# A nanobody at the helical face of a TusA family protein

A cysteine, followed directly by a proline, marks one edge of the site on this target, a TusA family sulfurtransferase from an unclassified Bartonella. Beside it runs a helical surface of hydrophobic and charged side chains, and the binder that covers it is a nanobody (VHH). All structures here are models, so every effect on binding is a prediction and not a measurement.

Target sequence: MAGFLKPIIYDLRGLKCPMPILKTARRLKNLASGDRLTILSDDPLAEQDFKDLCCKYHLKFDYHHRTGHIAFTIIVT

Starting nanobody: QVQLQESGGGLVQAGESLRLSCAASGGTFSIFMMGWFRQAPGKEREFVASINWSSGRTYAMDFVKGRFTISRDNSKNTLYLQMNSLKPEDTAVYYCAALVFRPSNLRLDEFDYWGQGTQVTVSS

Backbone model:
């Protein structure tokens, strides 16, 4: 139970598409079901790739826009 | 498993155009992204362009922007690369690649499936 309260932060700011989605997909393979991964990205094109990945593979997600970047959280199923 | 077969390479003169094709078969419903890479003799393989398979969104490296256009035909499960205004420095073996994400531990840090490559030679 407590392990699901510690989101992992993956800072991918400075990377241009498609690198944010490629690195995110790789990182997800190393996570356990129920883990949360929060990606930081400042390429405005990356948000839709994150959404597309999650929708295609039925992953739960949430996101928040910050000044100059997005924080996109994926819940590993 | 996904199988990829490139075609359309050849010898052309600088300034000419060439269209590469990559036919995908086997398990293609799971493809998230497809792309083109190239490898010139003595150099490391480099990313050229990719397309999100469901949305059609494309990405291309700056060195090919305005000259190369990536596209797809979903009904044929075929990826294309239209290469215009070819230069001798575009000479390379071109590889088609597919990224498949599955919750069940496929590795995705580089594209998961690769074709055998097709040679493009641009003479000056």
């Amino acid at each position: 139970m407590a392990g699901f309260l510690k989101p992992i932060i993956y800072d991918l700011r400075g990377l241009k598409c498609p690198m944010p989605i490629l690195k995110t997909a790789r990182r997800l393979k190393n996570l356990a079901s129920g883990d949360r991964l929060t990606i930081l990205s400042d390429d405005p094109l990356a948000e839709q790739d994150f959404k597309d990945l999650c929708c295609k593979y039925h992953l739960k997600f949430d996101y928040h826009h910050r000044t100059g970047h997005i924080a996109f959280t994926i819940i590993v199923t | 498993q996904v199988q990829l077969q490139e075609s359309g390479g050849g010898l052309v003169q600088a300034g000419e155009s060439l269209r590469l094709s990559c036919a995908a078969s086997g398990g293609t419903f799971s493809i998230f992204m497809m792309g083109w890479f190239r490898q010139a003799p003595g150099k490391e393989r480099e990313f050229v362009a990719s397309i999100n398979w469901s949305s059609g969104r494309t990405y291309a490296m700056d060195f090919v922007k305005g000259r190369f256009t990536i596209s797809r035909d979903n009904s044929k499960n075929t990826l294309y690369l239209q290469m215009n205004s070819l230069k001798p420095e575009d000479t390379a073996v071109y590889y088609c690649a597919a990224l498949v994400f599955r919750p069940s531990n496929l590795r995705l840090d580089e594209f998961d499936y690769w074709g055998q490559g097709t040679q493009v030679t641009v003479s000056s």

Residues are numbered sequentially along each chain, without an antibody numbering scheme. At the start, the binder's Phe32 in CDR1 rests on target Ile21, Asp52, Leu53 and Tyr57. CDR2 faces the target's Cys17, Pro18 and acidic patch, while CDR3 reaches target Leu22, Leu28 and Tyr57. Substitutions are always in the binder, and each step is compared with the reference, the best design so far.

## CDR2 and CDR3 along the helices

What happens when Ser55 to Arg in CDR2 is paired with Phe101 to Leu in CDR3? The design is predicted to bind more tightly and becomes the reference. Ser55 only grazed target Asp52, whereas arginine forms a salt bridge with it and packs on target Gln48. Leu101 keeps target Tyr57 but gives up phenylalanine's wider hydrophobic contacts. Charge pairing may contribute, though neither substitution is isolated.

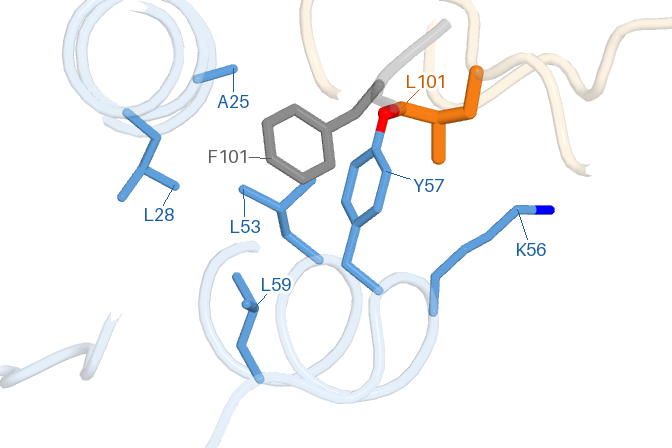
Phe101 to Leu near target Leu28, Leu53, Tyr57 and Leu59, with the old side chain gray, the new one orange and target residues blue. Each close-up shows one of several predicted models, with close polar atoms joined by dashes; some don't hold up in repeat predictions, and the text doesn't count them.

How does the reference respond to Tyr59 to His in CDR2, with Val100 to Ser and Glu110 to Gln in CDR3? Predicted binding is about the same, so none is kept. Histidine retains target Cys17 and the hydrogen bond to target Asp49, but loses tyrosine's packing on target Pro18 and Leu45. Ser100 and Gln110 only brush the surface.

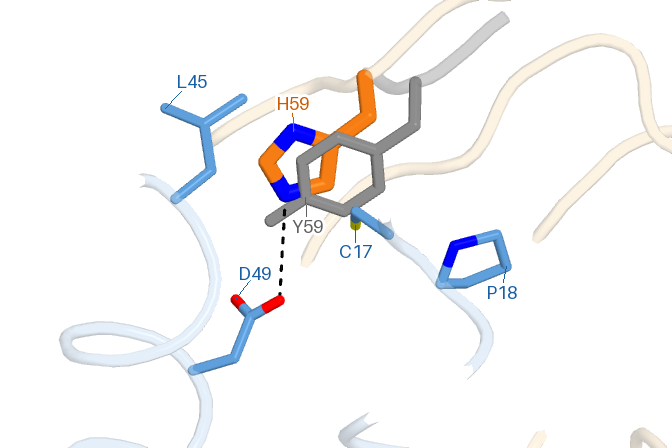
Tyr59 to His near target Cys17, Pro18, Leu45 and Asp49.

What follows from Ser30 to Asp in CDR1, plus Leu101 to Tyr and Asp109 to Pro in CDR3? This variant is predicted to bind more weakly and is dropped. Asp30 gains a salt bridge to target Lys56, Tyr101 extends its packing to that lysine, and Pro109 makes only glancing contact. These contacts do not explain the decline.

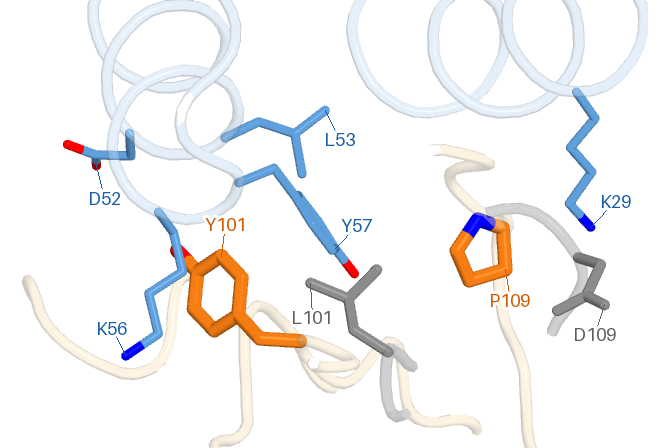
Leu101 to Tyr and Asp109 to Pro near target Lys29, Lys56 and Tyr57.

What does Val100 to Ser do alone? It is predicted to tighten binding and joins the reference. Neither side chain does more than skim target Tyr57, but the binder's Arg102 now packs on that ring and its Leu106 on target Lys29. The small polar residue may act indirectly, by letting CDR3 settle differently.

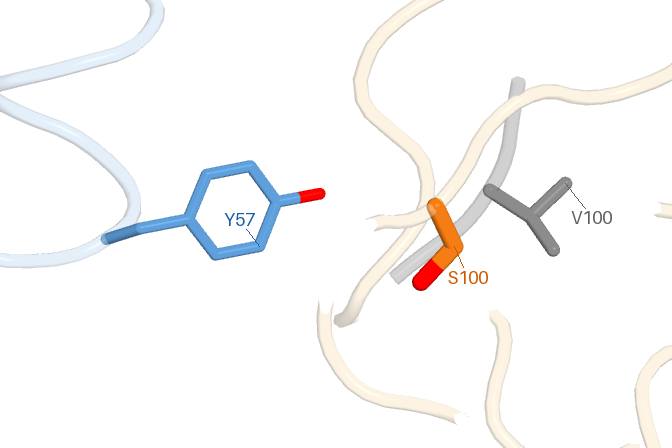
Val100 to Ser beside target Tyr57.

## CDR1 and the neighbouring loops

What is the effect of Phe32 to Ser in CDR1 together with Arg57 to Asn in CDR2? Binding is predicted to be far weaker, and both are discarded. The model can no longer place the nanobody reliably. Phe32 had lain across target Ile21, Asp52, Leu53, Lys56 and Tyr57, while Arg57 had hydrogen-bonded to the backbone of target Leu45. Either loss could matter.

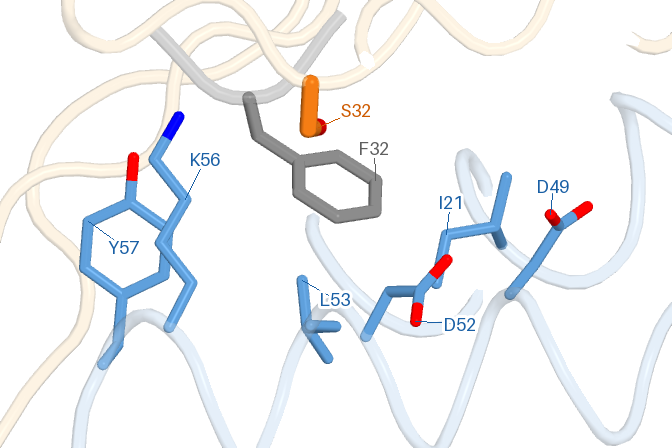
Phe32 to Ser near target Ile21, Asp52, Leu53, Lys56 and Tyr57.

How do Ile31 to Met, Tyr59 to Trp and Arg107 to Trp, one in each CDR, fare together? The prediction is weaker binding, so the reference stands. Met31 gains a backbone hydrogen bond to target Lys56, and Trp107 covers target Ala25, Arg26 and Lys29. However, Trp59 lacks tyrosine's hydrogen bond to target Asp49, and the binder's Leu106 and Leu108 lose contacts. The added bulk may displace CDR3.

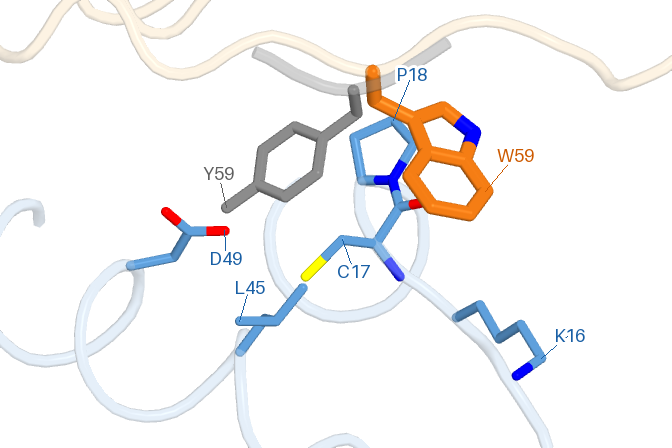
Tyr59 to Trp near target Cys17, Pro18, Leu45 and Asp49.

What about Ser30 to Ile by itself? The nanobody is predicted to bind more weakly, and serine stays. The backbone hydrogen bond to target Tyr57 survives, but the binder's Leu101 and Leu106 leave target Lys29, and its Arg102 leaves target Tyr57. A branched side chain here may disturb the neighbouring CDR3.

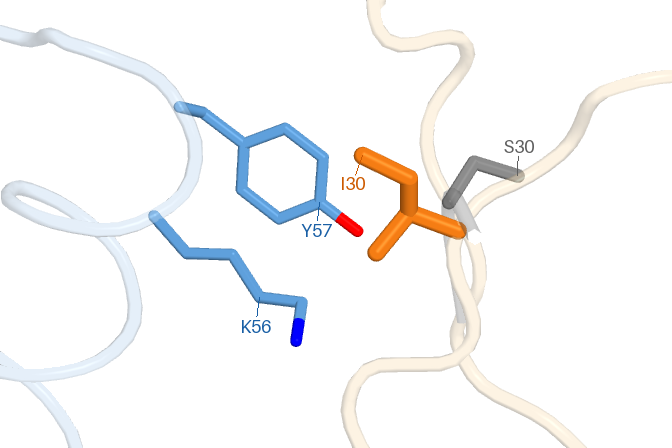
Ser30 to Ile beside target Lys56 and Tyr57.

What happens with Phe32 to Met alone? It is predicted to bind far more weakly and is rejected. No dependable arrangement of the complex emerges. Methionine is hydrophobic too, but its flexible chain probably cannot replace a flat ring spanning target Ile21, Leu53 and Tyr57. This step isolates the importance of Phe32.

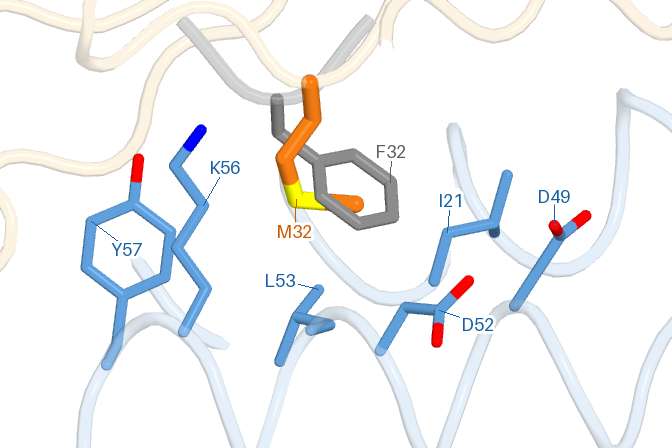
Phe32 to Met near target Ile21, Leu53, Lys56 and Tyr57.

How does Arg55 to Gly affect the complex? Weaker binding is predicted, so arginine remains. Glycine loses the salt bridge to target Asp52 and the packing on target Gln48. CDR1 also rearranges, with Phe29 and Ser30 losing their backbone hydrogen bonds. Having no side chain to meet the aspartate, or a looser backbone, could be responsible.

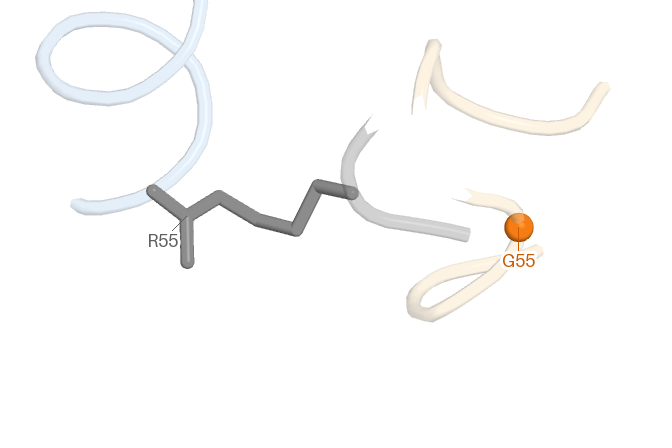
Arg55 to Gly, with the old binder laid onto the new pose and no target residue close enough to draw.

## The loops at either edge of the site

What comes of Leu106 to Ile in CDR3? Predicted binding is essentially unchanged, and the substitution is not kept. Leucine packed on target Lys29, while its isomer makes no lasting contact. That packing therefore seems to contribute little.

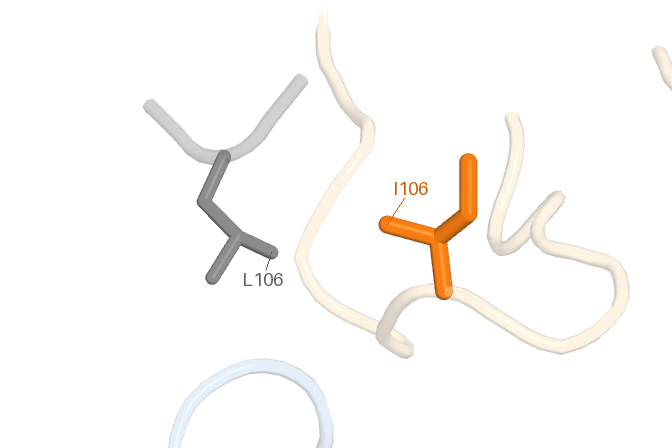
Leu106 to Ile, with the old binder overlaid on the new pose and no target residue near enough to show.

What results from Ser50 to Pro and Arg55 to Pro in CDR2, with Leu101 to Ile? The combination is predicted to bind more weakly and is set aside. Pro50 packs on target Pro18, but Pro55 abandons target Asp52. Ile101 picks up target Leu28 while losing target Lys29, Leu53 and the backbone hydrogen bond to Tyr57. The prolines may also strain CDR2, so no single cause can be assigned.

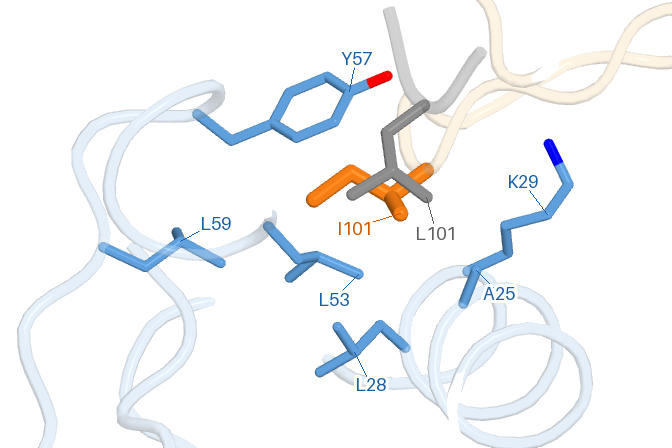
Leu101 to Ile among target Ala25, Leu28, Lys29, Leu53 and Tyr57.

Where do Tyr59 to Ile and Leu106 to Gln lead? The design is predicted to bind about as tightly as the reference, which stays. Ile59 keeps only target Cys17, and Gln106 loses target Lys29. Meanwhile, the binder's Asn52 and Arg57 engage target Asp49, perhaps making up for tyrosine's hydrogen bond.

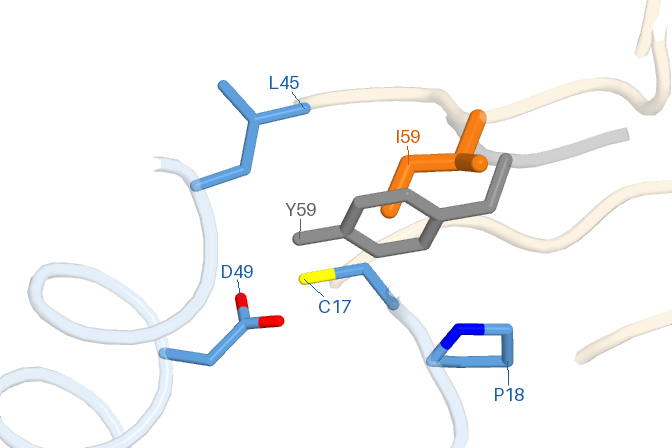
Tyr59 to Ile near target Cys17, Pro18, Leu45 and Asp49.

What if Tyr59 to His comes with Leu99 to Phe and Leu106 to Tyr in CDR3? Tighter binding is predicted, and all three enter the reference. The pose shifts: His59 packs on target Cys17 and Leu45, position 99 trades target Ala25 for Leu22, and Tyr106 grazes target Ser33. The binder's Phe32 now reaches target Ala25, and its Met33 target Leu22. Fuller coverage of this hydrophobic patch is a plausible reason, but the credit belongs to the set.

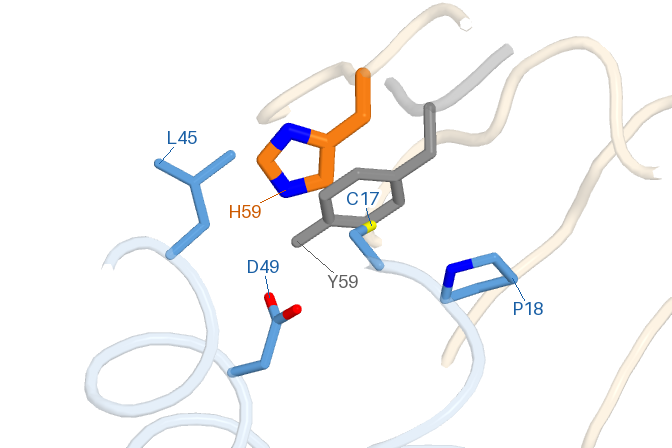
Tyr59 to His beside target Cys17, Pro18, Leu45 and Asp49.

In this pose, what do Phe32 to Met, Ser50 to Gly and Arg107 to Ser do? They are predicted to weaken binding greatly and are discarded. The nanobody's placement becomes too uncertain to read contacts from. Ser50 and Arg107 had only skimmed the target, whereas Phe32 covered the middle of the site. Its loss is the likeliest cause, given the earlier result with methionine alone.

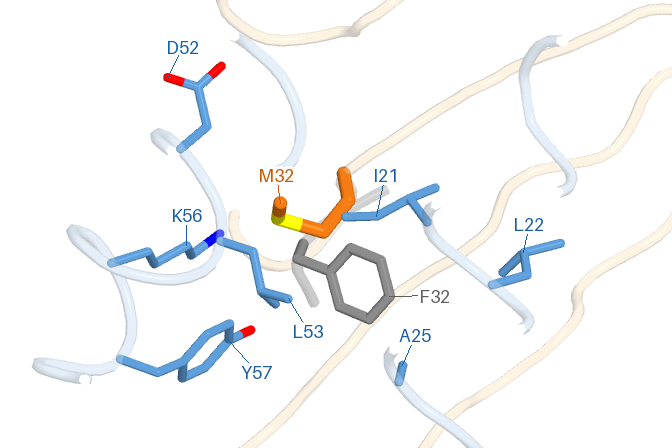
Phe32 to Met near target Ile21, Leu22, Ala25, Leu53 and Tyr57.

What is the outcome of Arg55 to Ser with Tyr106 to Leu? Predicted binding holds level, and the reference is unchanged. Ser55 replaces packing on target Asp52 with a hydrogen bond. Leu106 bonds backbone to backbone with target Ser33, an interaction that needs no aromatic ring.

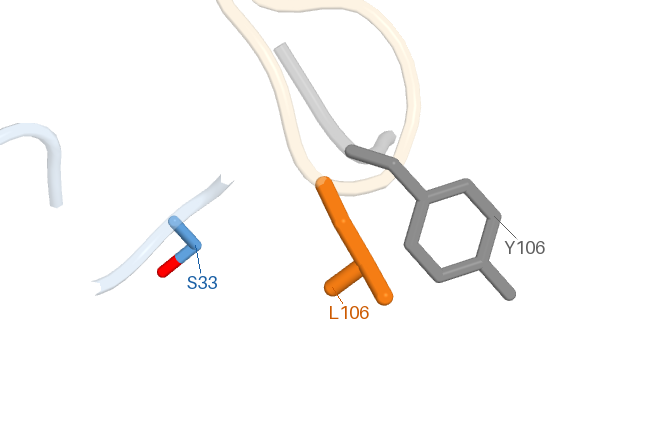
Tyr106 to Leu beside target Ser33.

## The charged rim and the hydrophobic patch

What does Glu110 to Gln do alone? The nanobody is predicted to bind more tightly, and this becomes the reference. Glutamine gives up a salt bridge to target Arg26, yet keeps packing on it and Ala25 and adds target Lys29. The binder's Tyr106 and Arg107 gain hydrogen bonds to the backbone of target Ser33 and Lys29, respectively. The neutral amide may seat CDR3 better in this pose.

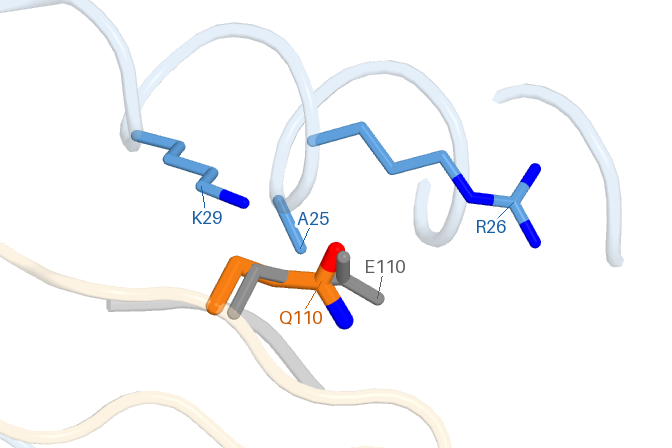
Glu110 to Gln against target Ala25, Arg26 and Lys29.

How do Met33 to Ile in CDR1 and Tyr106 to Phe fare? The pair is predicted to bind more weakly and is dropped. Methionine spanned target Pro18, Ile21 and Leu22, but the shorter isoleucine reaches only Ile21. Phe106 loses the backbone bond to target Ser33. Since position 106 has tolerated several side chains, lost reach at 33 is the more likely, though unisolated, cause.

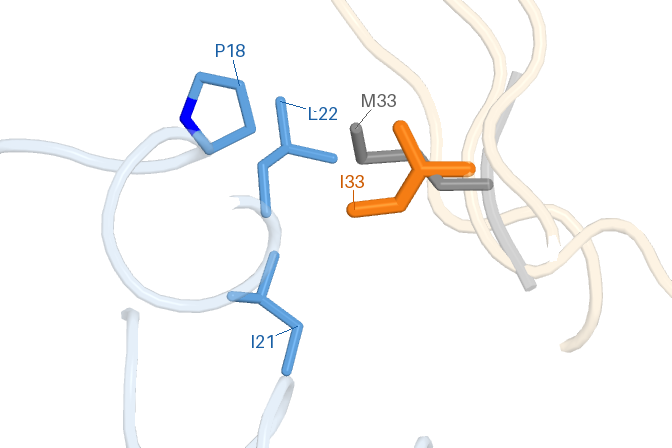
Met33 to Ile near target Pro18, Ile21 and Leu22.

What does Arg55 to Ser do with no other change? Binding is predicted to be much the same, and arginine stays. A hydrogen bond to target Asp52 replaces the salt bridge. Taken with the glycine and proline variants, this suggests that a polar partner for the aspartate matters more than positive charge.

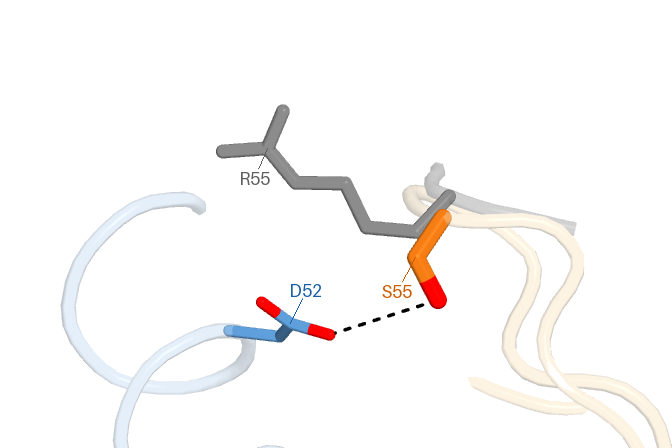
Arg55 to Ser beside target Asp52.

What follows from Arg57 to Pro with Phe99 to Leu? The design is predicted to bind far more weakly, and neither is kept. Proline loses arginine's salt bridges to target Asp49 and Asp52 and its packing on target Gln48. Leu99 still touches target Leu22 and adds Ala25, though the binder's Phe32 leaves both. Losing the charge pairing is a likely cause, but Arg57 is never changed alone.

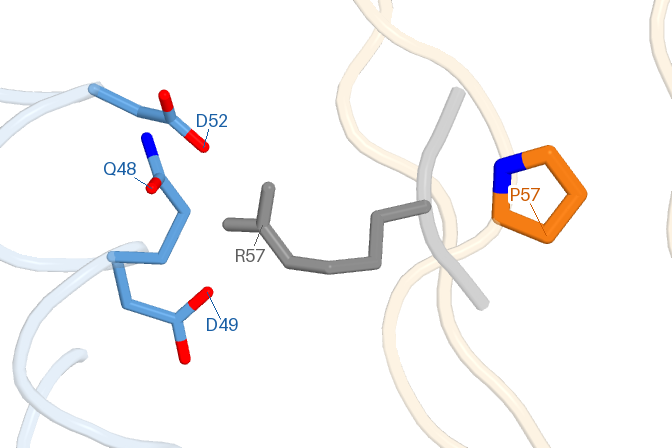
Arg57 to Pro near target Gln48, Asp49 and Asp52.

## What the target asks of a binder

The best design overall carries Ser55 to Arg, Tyr59 to His, Leu99 to Phe, Val100 to Ser, Phe101 to Leu, Leu106 to Tyr and Glu110 to Gln. It is predicted to bind far more tightly than the start, and its interface is modelled with confidence.

Final nanobody: QVQLQESGGGLVQAGESLRLSCAASGGTFSIFMMGWFRQAPGKEREFVASINWSRGRTHAMDFVKGRFTISRDNSKNTLYLQMNSLKPEDTAVYYCAAFSLRPSNYRLDQFDYWGQGTQVTVSS

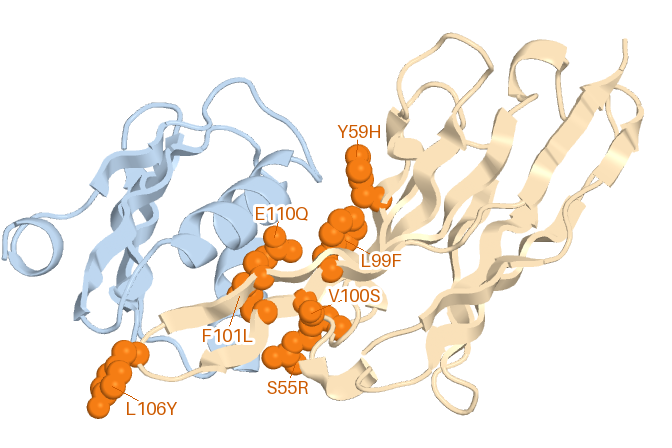
The whole final complex, with the target pale blue, the binder pale orange and side chains that differ from the start as orange spheres.

The predictions favor a hydrophobic center built on the binder's Phe32, which covers target Ile21, Leu22, Ala25, Leu53 and Tyr57. Around it, the binder's long Met33 reaches target Pro18, Phe99 meets target Leu22, and Leu101 lies against target Tyr57.

At the target's acidic Asp49 and Asp52, they favor arginine at binder position 57 and a hydrogen-bond donor, arginine or serine, at 55. Small serines suit binder positions 30 and 100, and in the final pose neutral glutamine suits 110, beside target Arg26 and Lys29. Binder positions 59 and 106 appear more tolerant.

The models argue against replacing Phe32, putting isoleucine at 30 or glycine at 55 and, less directly, shortening Met33 or placing prolines in CDR2. An extra salt bridge or a bulkier side chain does not by itself promise tighter predicted binding.